# Side-chain recognition between a minibinder and a DUF4326 protein

The target is a DUF4326 domain-containing protein from Actinomycetes.

Target sequence: MSAPKRIQRKRTKGYRLPPDAVYVGRGSKWGNPFVVGQTQIRVPGVAADWEYEGRLHKTTGQRTFYCTGTDDAGMPVGFWHDVQLATREQCVELYRLYARGLDLENLGRGEPLAHVRAELGGRDLACWCPLDQPCHADVLLEIANAPGAAG

Starting minibinder sequence: DEIIRIVYRLIKIAKRILRILKRERKDRVRNGLTKSGKGRRINRIIVTLGNITYLIILELKRILRELIK

Backbone model:
């Protein structure tokens, strides 16, 4: 038996998934809640990296202020961030945190996804994503098929 | 694994510290404790601690993302 792999679900009429594959895309309980072109990230001006922008009512392409305190004149002190749309790679990174229950910026899950090994172990996983692009299904394959370790 | 859990916990602790510092500063402003020379110096220290704590949080998050790749 070959190693479990990712399968691209096709939109062509009459397409059917192989009988042992599991659909893990949008609408399933395994779907990635982070959506390319919609999920926002923020880039702090003082750091070379990024974080999830989970706060509501932020406008992509604008700067937002993260307040760390107030100066003597009563003016806010803190750091500016650029609000941007997440790339596909960033949405998968967010899923990796999400699936492991590492809730850094209110990603929506404070505990690991349940039953990943039991339900998905050894099975091919299907999503709409092209196989040459990152997909949250890759994260699920990793978690579901990790050697004997808790995960 | 174990280091991932440690770093995650450190991030949560640092976030709690930042929240405390922000609340303390807000309370001092509300209560007029920022108007004297000593009061202003204390407030600057609290702001500095908040900035440092935030920068630590950013670095810990970067480390965590690298660890789970």
């Amino acid at each position: 038996m070959s190693a479990p792999k990712r399968i691209q679900r096709k939109r062509t009429k009459g397409y059917r998934l192989p009988p042992d594959a599991v659909y893990v895309g949008r609408g399933s309980k395994w779907g990635n809640p982070f959506v390319v072109g919609q999920t926002q990230i923020r880039v702090p001006g003082v750091a070379a990296d990024w974080e999830y922008e989970g706060r509501l009512h932020k406008t992509t392409g604008q700067r937002t202020f993260y307040c760390t305190g107030t100066d003597d004149a009563g003016m806010p002190v803190g750091f500016w961030h650029d609000v941007q749309l997440a790339t596909r790679e960033q949405c998968v990174e967010l899923y990796r945190l999400y699936a492991r229950g590492l809730d850094l910026e209110n990603l929506g899950r404070g505990e690991p996804l349940a039953h990943v090994r039991a339900e998905l172990g050894g099975r091919d996983l299907a999503c709409w994503c092209p196989l040459d692009q990152p997909c949250h299904a890759d994260v699920l394959l990793e978690i579901a098929n990790a050697p004997g370790a808790a995960g | 694994d174990e280091i991932i859990r440690i770093v995650y916990r450190l991030i949560k602790i640092a976030k709690r510290i930042l929240r405390i510092l922000k609340r303390e500063r807000k309370d001092r402003v509300r209560n007029g404790l920022t108007k004297s020379g000593k009061g202003r110096r204390i407030n600057r220290i609290i702001v500095t601690l908040g900035n440092i704590t935030y920068l630590i949080i950013l670095e810990l998050k970067r480390i965590l993302r690298e660890l789970i790749k």

All structures and effects on binding described here are computed rather than measured, and reflect how a structure prediction model judges the interface.

## The C-terminal end and its charged neighbours

The first round puts tryptophan in place of Lys69, the binder's last residue, and is predicted to be strongly deleterious. The lysine only grazes the target's Glu93 and Arg96, yet the variant cannot be placed reliably on the target. Such light contacts do not explain so large an effect. The starting design remains the current lead.

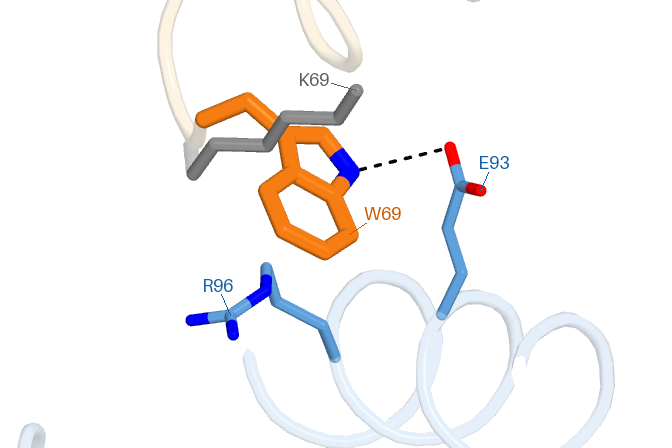
Tryptophan (orange) in place of the binder's Lys69 (gray), with target residues Glu93 and Arg96 in blue. These views use one predicted model apiece and draw its polar contacts as dashes; only those that persist from model to model count as bonds in the text.

With phenylalanine in place of Lys61, on the binder's second helix, predicted affinity is much lower. Although it lies near the target's like-charged Arg42, the lysine forms salt bridges with Glu51 and Glu105 and rests against Leu104. The variant has no dependable binding mode, plausibly because an aromatic ring cannot compensate those carboxylates.

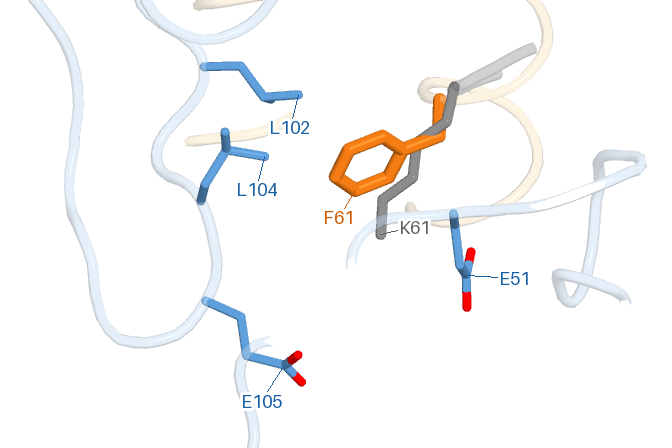
Phenylalanine in place of Lys61, beside the target's Glu51, Leu102, Leu104 and Glu105.

Glutamate in place of Lys69 is expected to reduce affinity sharply, and leaves the binder's position uncertain. Repulsion from the target's Glu93 is conceivable, but would not account for the tryptophan result. What both mutations share is the loss of a positive side chain near that acid.

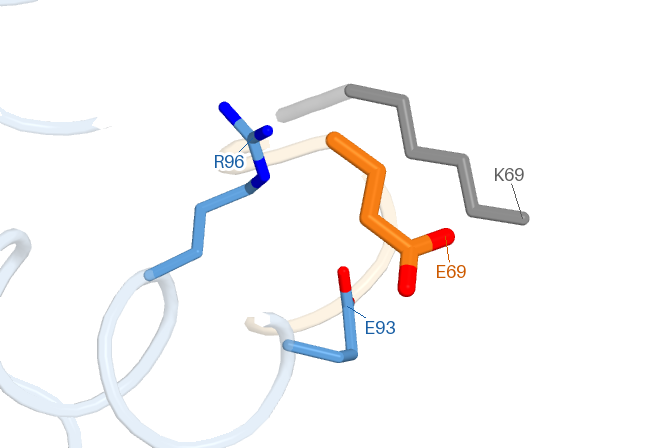
Glutamate in place of Lys69, near the target's Glu93 and Arg96.

The next round combines glutamate in place of Leu18 with glutamine in place of Arg62, and predicted affinity falls steeply. Leu18, on the first helix, brushes the target's Tyr66 and Thr68, while Arg62 lies against its Asp49. No trustworthy complex emerges, and the effects of the two mutations cannot be separated.

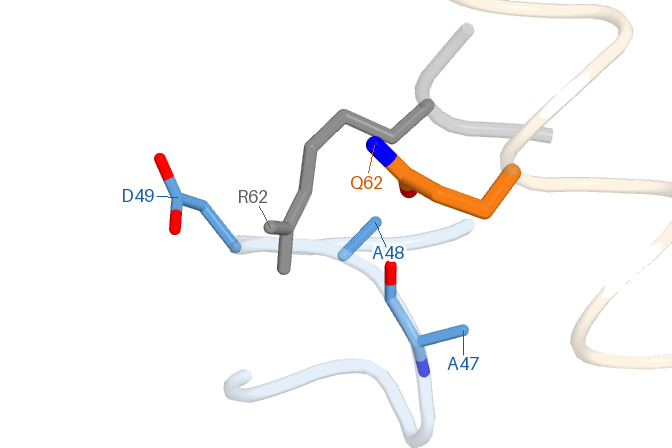
Glutamine in place of Arg62, with the target's Ala47, Ala48 and Asp49.

Arginine in place of Ile68 is predicted to be highly deleterious. The isoleucine nestles among the target's Arg96, Leu97, Arg100 and Leu102, where leucines and the aliphatic stems of arginines offer a nonpolar surface. A long cation probably suits neither that surface nor the positive charges around it, and the variant finds no convincing placement.

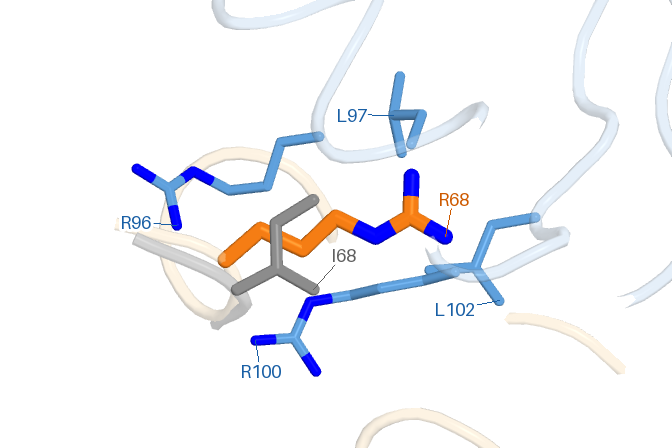
Arginine in place of Ile68, overlaid on the earlier pose by the target's Arg96, Leu97, Arg100 and Leu102.

## Along the face of the second helix

Still on the starting design, phenylalanine in place of Asn51 lowers predicted affinity. The asparagine hydrogen-bonds to the target's Thr68 and leans on Phe79. A phenyl ring could in principle pair with Phe79, but the variant's binding geometry is unresolved, suggesting that a compact hydrogen-bonding group fits these strands better.

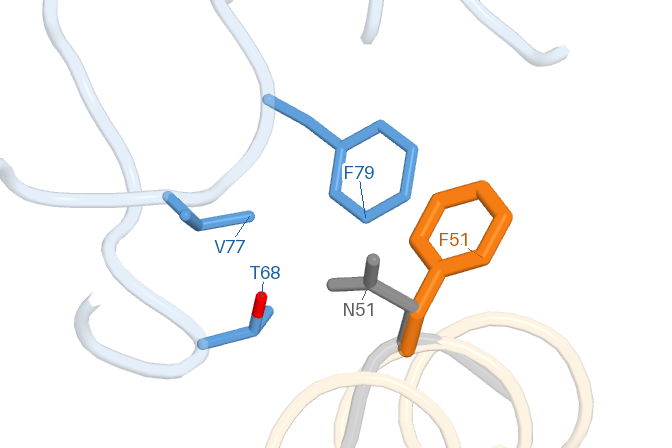
Phenylalanine in place of Asn51, overlaid on the earlier pose with the target's Thr68, Val77 and Phe79.

Aspartate in place of Arg62, together with lysine in place of Arg65, is expected to reduce affinity greatly. Both arginines meet the target's Asp49, Arg65 through a salt bridge, and Arg65 also lies against the target's Trp50 and hydrogen-bonds to its backbone. Lysine keeps the charge but lacks the broad guanidinium group that may make this arrangement possible. With no reliable complex to inspect, either mutation could be responsible.

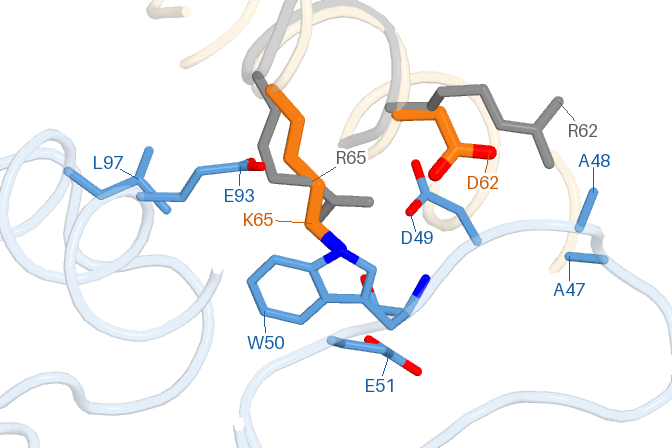
Lysine in place of Arg65 and aspartate in place of Arg62, overlaid on the earlier pose near the target's Asp49, Trp50 and Glu93.

Predicted affinity is far lower with methionine in place of Ile11 and isoleucine in place of Leu55.

Ile11 contacts the target's Leu104, and Leu55 contacts its Val46 and Phe79. Both mutations preserve hydrophobicity, so the loss of a well-defined complex hints that shape matters at one or both positions.

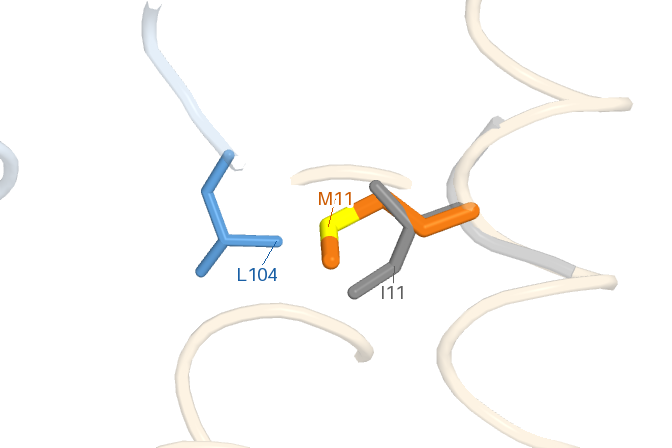
Methionine in place of Ile11, overlaid on the earlier pose beside the target's Leu104.

Arginine in place of Tyr54 is predicted to be severely deleterious. The tyrosine ring sits among the target's Tyr66, Thr68, Phe79 and His81, and the residue hydrogen-bonds to Glu51 and His81. Arginine can donate hydrogen bonds but is probably a poor filler for this aromatic patch, and its own contacts cannot be assigned with confidence.

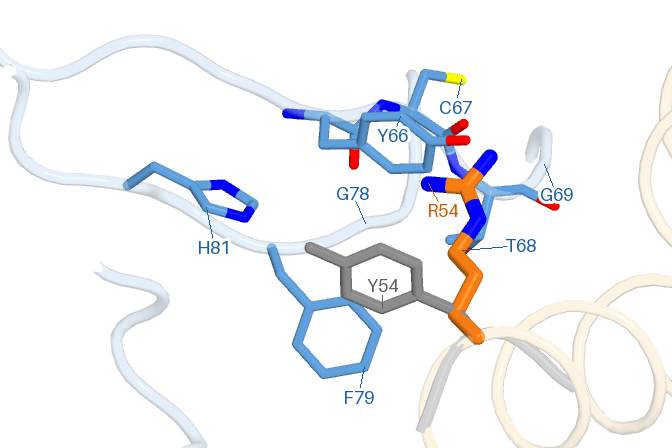
Arginine in place of Tyr54, overlaid on the earlier pose among the target's Tyr66, Thr68, Phe79 and His81.

When glutamate stands in place of Arg65, expected affinity drops markedly and no credible pose remains. The mutation turns the salt-bridge partner of the target's Asp49 into a like charge and removes the side chain that engages Trp50. Made alone, it supports the inference that Arg65 is an anchor.

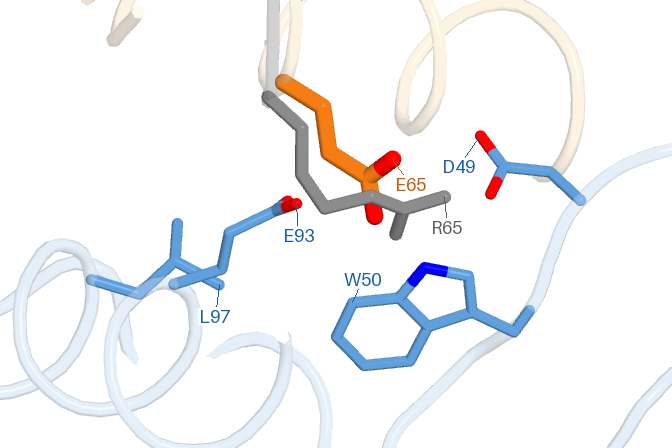
Glutamate in place of Arg65, overlaid on the earlier pose with the target's Asp49, Trp50, Glu93 and Leu97.

Tryptophan in place of Tyr54 is predicted to be neutral. The indole keeps contact with the target's Tyr66 and Thr68 and reaches Val46, but gives up Phe79, His81 and the tyrosine's hydrogen bonds. The binder shifts: its Arg5 bonds to the backbone of target Arg100 and its Arg62 meets Ala47, while its Arg65 loses the bond to Trp50 and its Ile68 leaves Arg100 and Leu102. Gains and losses appear to balance, and the current lead keeps tyrosine.

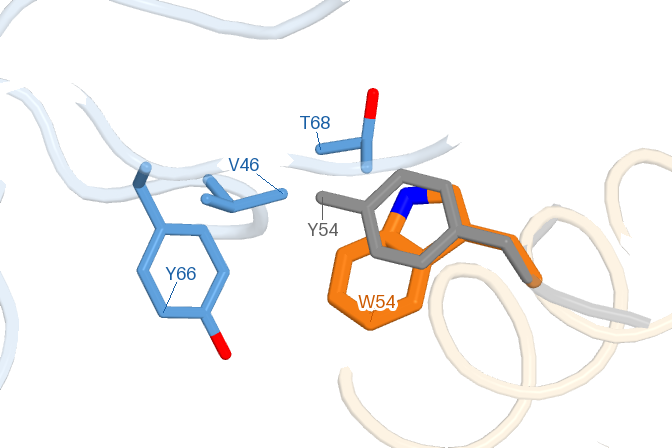
Tryptophan in place of Tyr54, with the old binder laid onto the new pose by the target's Val46, Tyr66 and Thr68.

A round pairing arginine in place of Leu55 with isoleucine in place of Arg62 gives much lower predicted affinity. One mutation brings charge to the target's nonpolar Val46 and Phe79, and the other sets a hydrocarbon beside its Asp49. Either mismatch could explain why the variant has no clear position on the target.

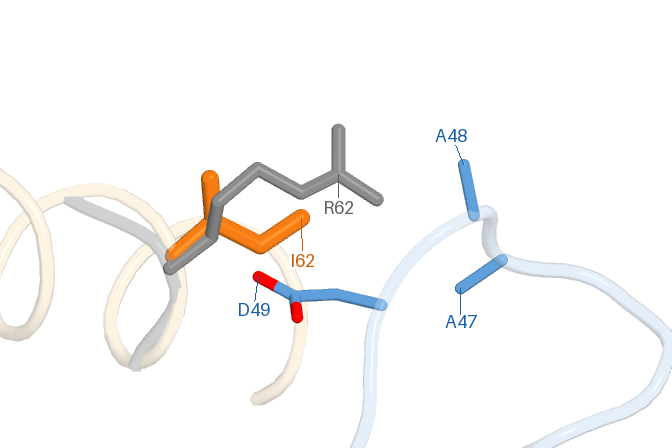
Isoleucine in place of Arg62, overlaid on the earlier pose near the target's Ala47, Ala48 and Asp49.

Glycine in place of Lys61 is expected to reduce affinity drastically, and the modelled complex becomes unreliable. Glycine may loosen the helix, but bulky phenylalanine fares similarly here. The simplest common explanation is the loss of the salt bridges to the target's Glu51 and Glu105.

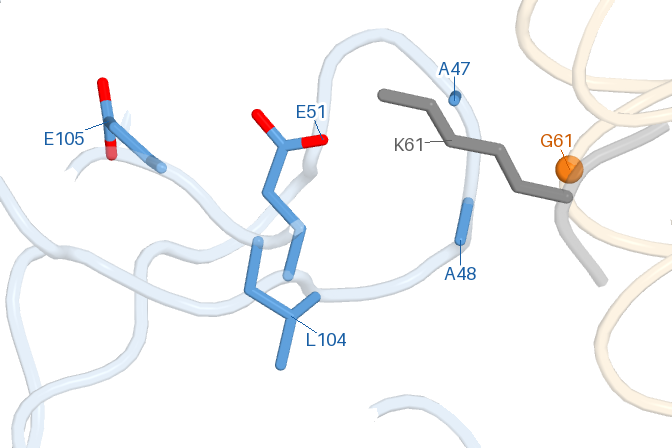
Glycine in place of Lys61, with the target's Glu51, Leu104 and Glu105.

## Near the two ends of the chain

Valine in place of Ile68 is predicted to be beneficial. Shorter by one carbon, it retains the target's Arg96, Leu97 and Arg100 and releases Leu102. Elsewhere, the binder's Leu18, Leu64 and Lys69 settle against the target's Thr68, Leu97 and Glu93, respectively. A smaller nonpolar group may let the helices seat more closely, which would also fit the arginine result. This variant becomes the current lead.

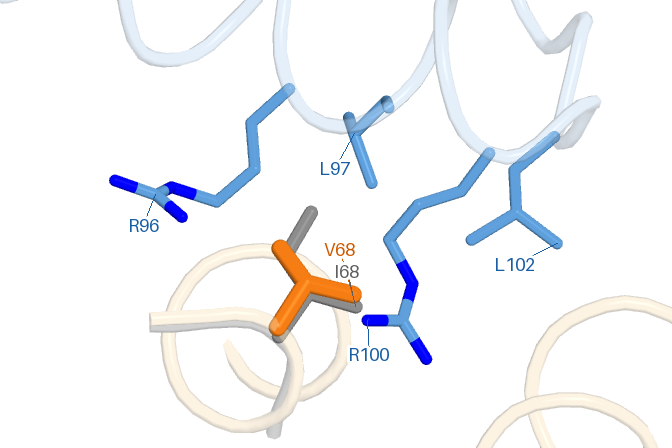
Valine in place of Ile68, among the target's Arg96, Leu97, Arg100 and Leu102.

Proline in place of Ile3 leaves predicted affinity essentially unchanged. Neither residue makes lasting contact with the target, and proline is often tolerated in a helix's first turn, where its missing amide hydrogen costs little. The mutation is not carried forward.

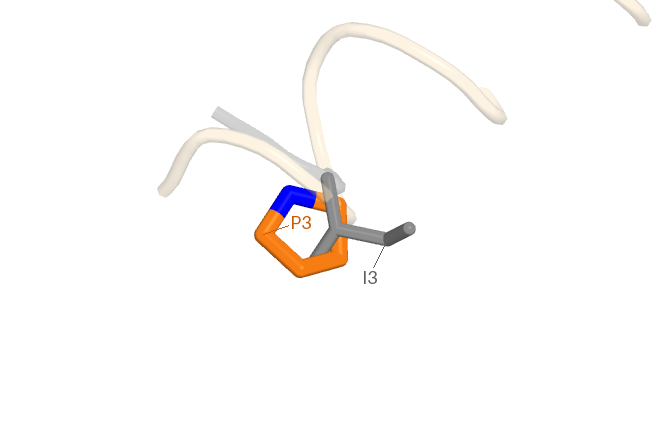
Proline in place of Ile3, with no target residue near enough to be drawn.

## The Thr70 strand and the leucine patch

Alanine in place of Arg25, combined with glutamate in place of Arg62, is expected to enhance affinity. In the current lead, Arg25 bonds to the backbone of the target's Thr70 and Asp71 and forms a salt bridge with Asp72, whereas alanine only skims Thr70. Glu62, like the arginine before it, lies near the target's Asp49, but now with a like charge.

These local changes look unfavorable and do not explain the result. The benefit may arise elsewhere, since the binder's Lys22 and Val29 gain contact with the target's Cys67 and Asp72, and its Asn43 bonds to the Thr70 backbone. Neither mutation can be credited alone, and both join Val68 in the current lead.

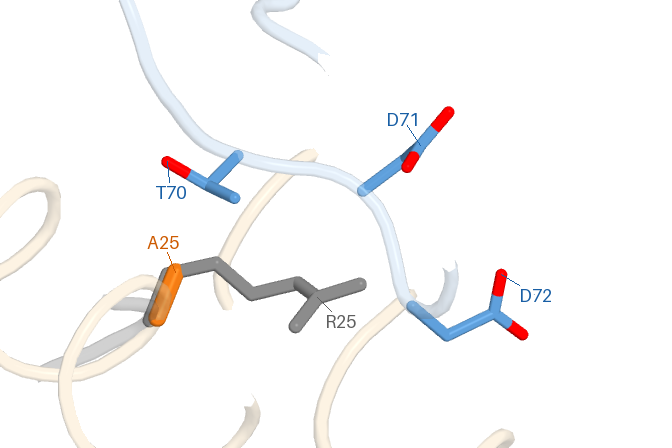
Alanine in place of Arg25, beside the target's Thr70, Asp71 and Asp72.

With methionine in place of Arg5 and arginine in place of Gly50, predicted affinity is far lower. Methionine forfeits Arg5's hydrogen bond to the backbone of target Arg100 and finds no steady partner. Where Gly50 scarcely reaches the target's Thr68, Arg50 bonds to Thr70, but the binder's Tyr8, Leu18 and Lys22 lose their packing against Asp103, Thr68 and Cys67. The lost bond, the added bulk or both may be at fault, and neither mutation is kept.

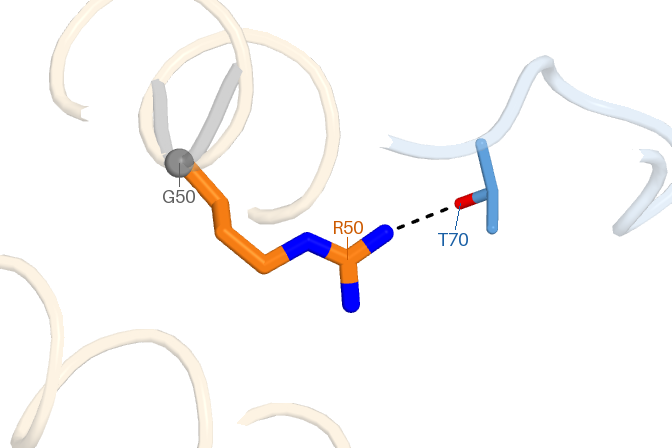
Arginine in place of Gly50, with the old binder laid onto the new pose beside the target's Thr70.

Glutamate in place of Leu64 is predicted to be strongly deleterious. The leucine lies against the target's Leu97, Leu102 and Leu104, and glutamate keeps only Leu97 and Leu102. The binder's Tyr8 and Ile11 also lose Leu104, and its Lys61 loses the salt bridge to Glu105, although its Tyr54 gains packing with His81. A carboxylate among leucines is costly to desolvate and probably unsettles the whole patch. The current lead retains Leu64.

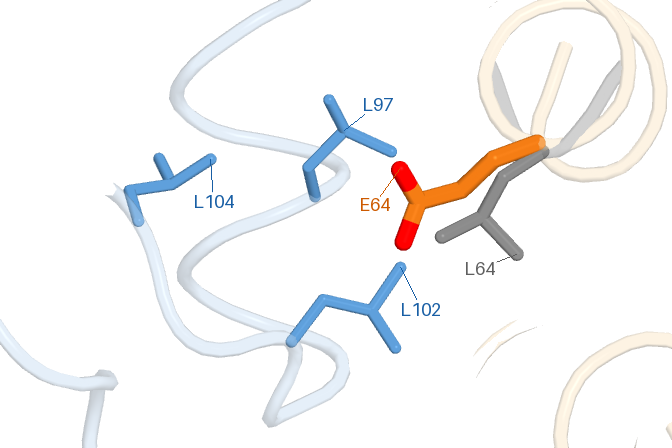
Glutamate in place of Leu64, facing the target's Leu97, Leu102 and Leu104.

Threonine in place of Ala25 raises predicted affinity. Alanine hardly reaches the target's Thr70, whereas threonine rests against it and hydrogen-bonds to its backbone. The binder's Val29 moves from the target's Asp72 and Gly74 to Thr70, its Glu62 comes against Asp49, and its Tyr8 loses packing with Asp103. A short polar side chain seems to recover a backbone bond without the bulk of arginine, and the mutation is kept.

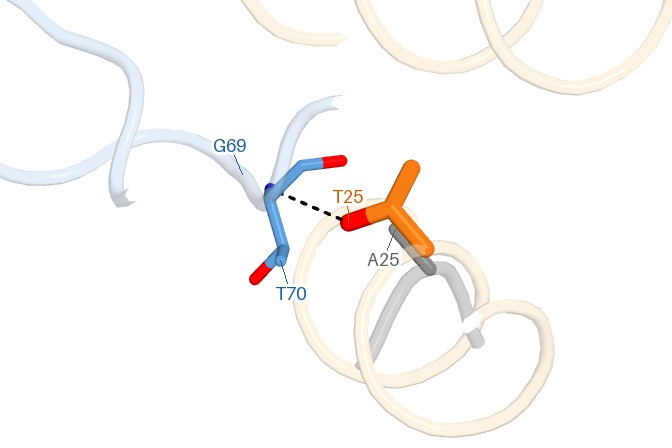
Threonine in place of Ala25, with the target's Gly69 and Thr70.

## The interface as a whole

The best design of the series carries threonine in place of Arg25, glutamate in place of Arg62 and valine in place of Ile68. Its interface is modelled with confidence, and its predicted affinity is much higher than that of the starting design.

Final minibinder sequence: DEIIRIVYRLIKIAKRILRILKRETKDRVRNGLTKSGKGRRINRIIVTLGNITYLIILELKEILRELVK

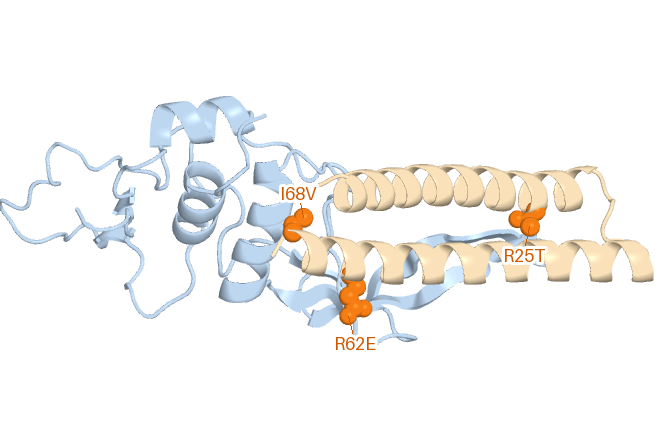
The final complex, with the target in pale blue, the binder in pale orange and the side chains that differ from the start as orange spheres.

The predictions favor a binder whose second helix matches the target's alternating acidic and nonpolar surfaces. The binder's Lys61 pairs with the target's Glu51 and Glu105, and its Arg65 with Asp49, Glu93 and Trp50. Binder position 54 calls for an aromatic ring, tyrosine or tryptophan, against the target's Tyr66 and Thr68, with a small hydrogen-bonding residue such as asparagine at 51. Leucine at 64 suits the target's leucine patch, which the binder's Ile4, Tyr8 and Ile11 also cover.

At the margins, the predictions favor compact side chains: valine at 68 against the target's helix, and threonine at 25 against its Thr70 backbone. Lysine is preferred at 69 over tryptophan or glutamate. Binder positions 5, 11, 18, 50, 55 and 62 change only in pairs, so their individual needs remain uncertain. The changes to avoid, on these predictions, are removing the positive charge at 61, reversing it at 65, placing a bulky ring at 51, and introducing charge at the packing positions 54, 64 and 68.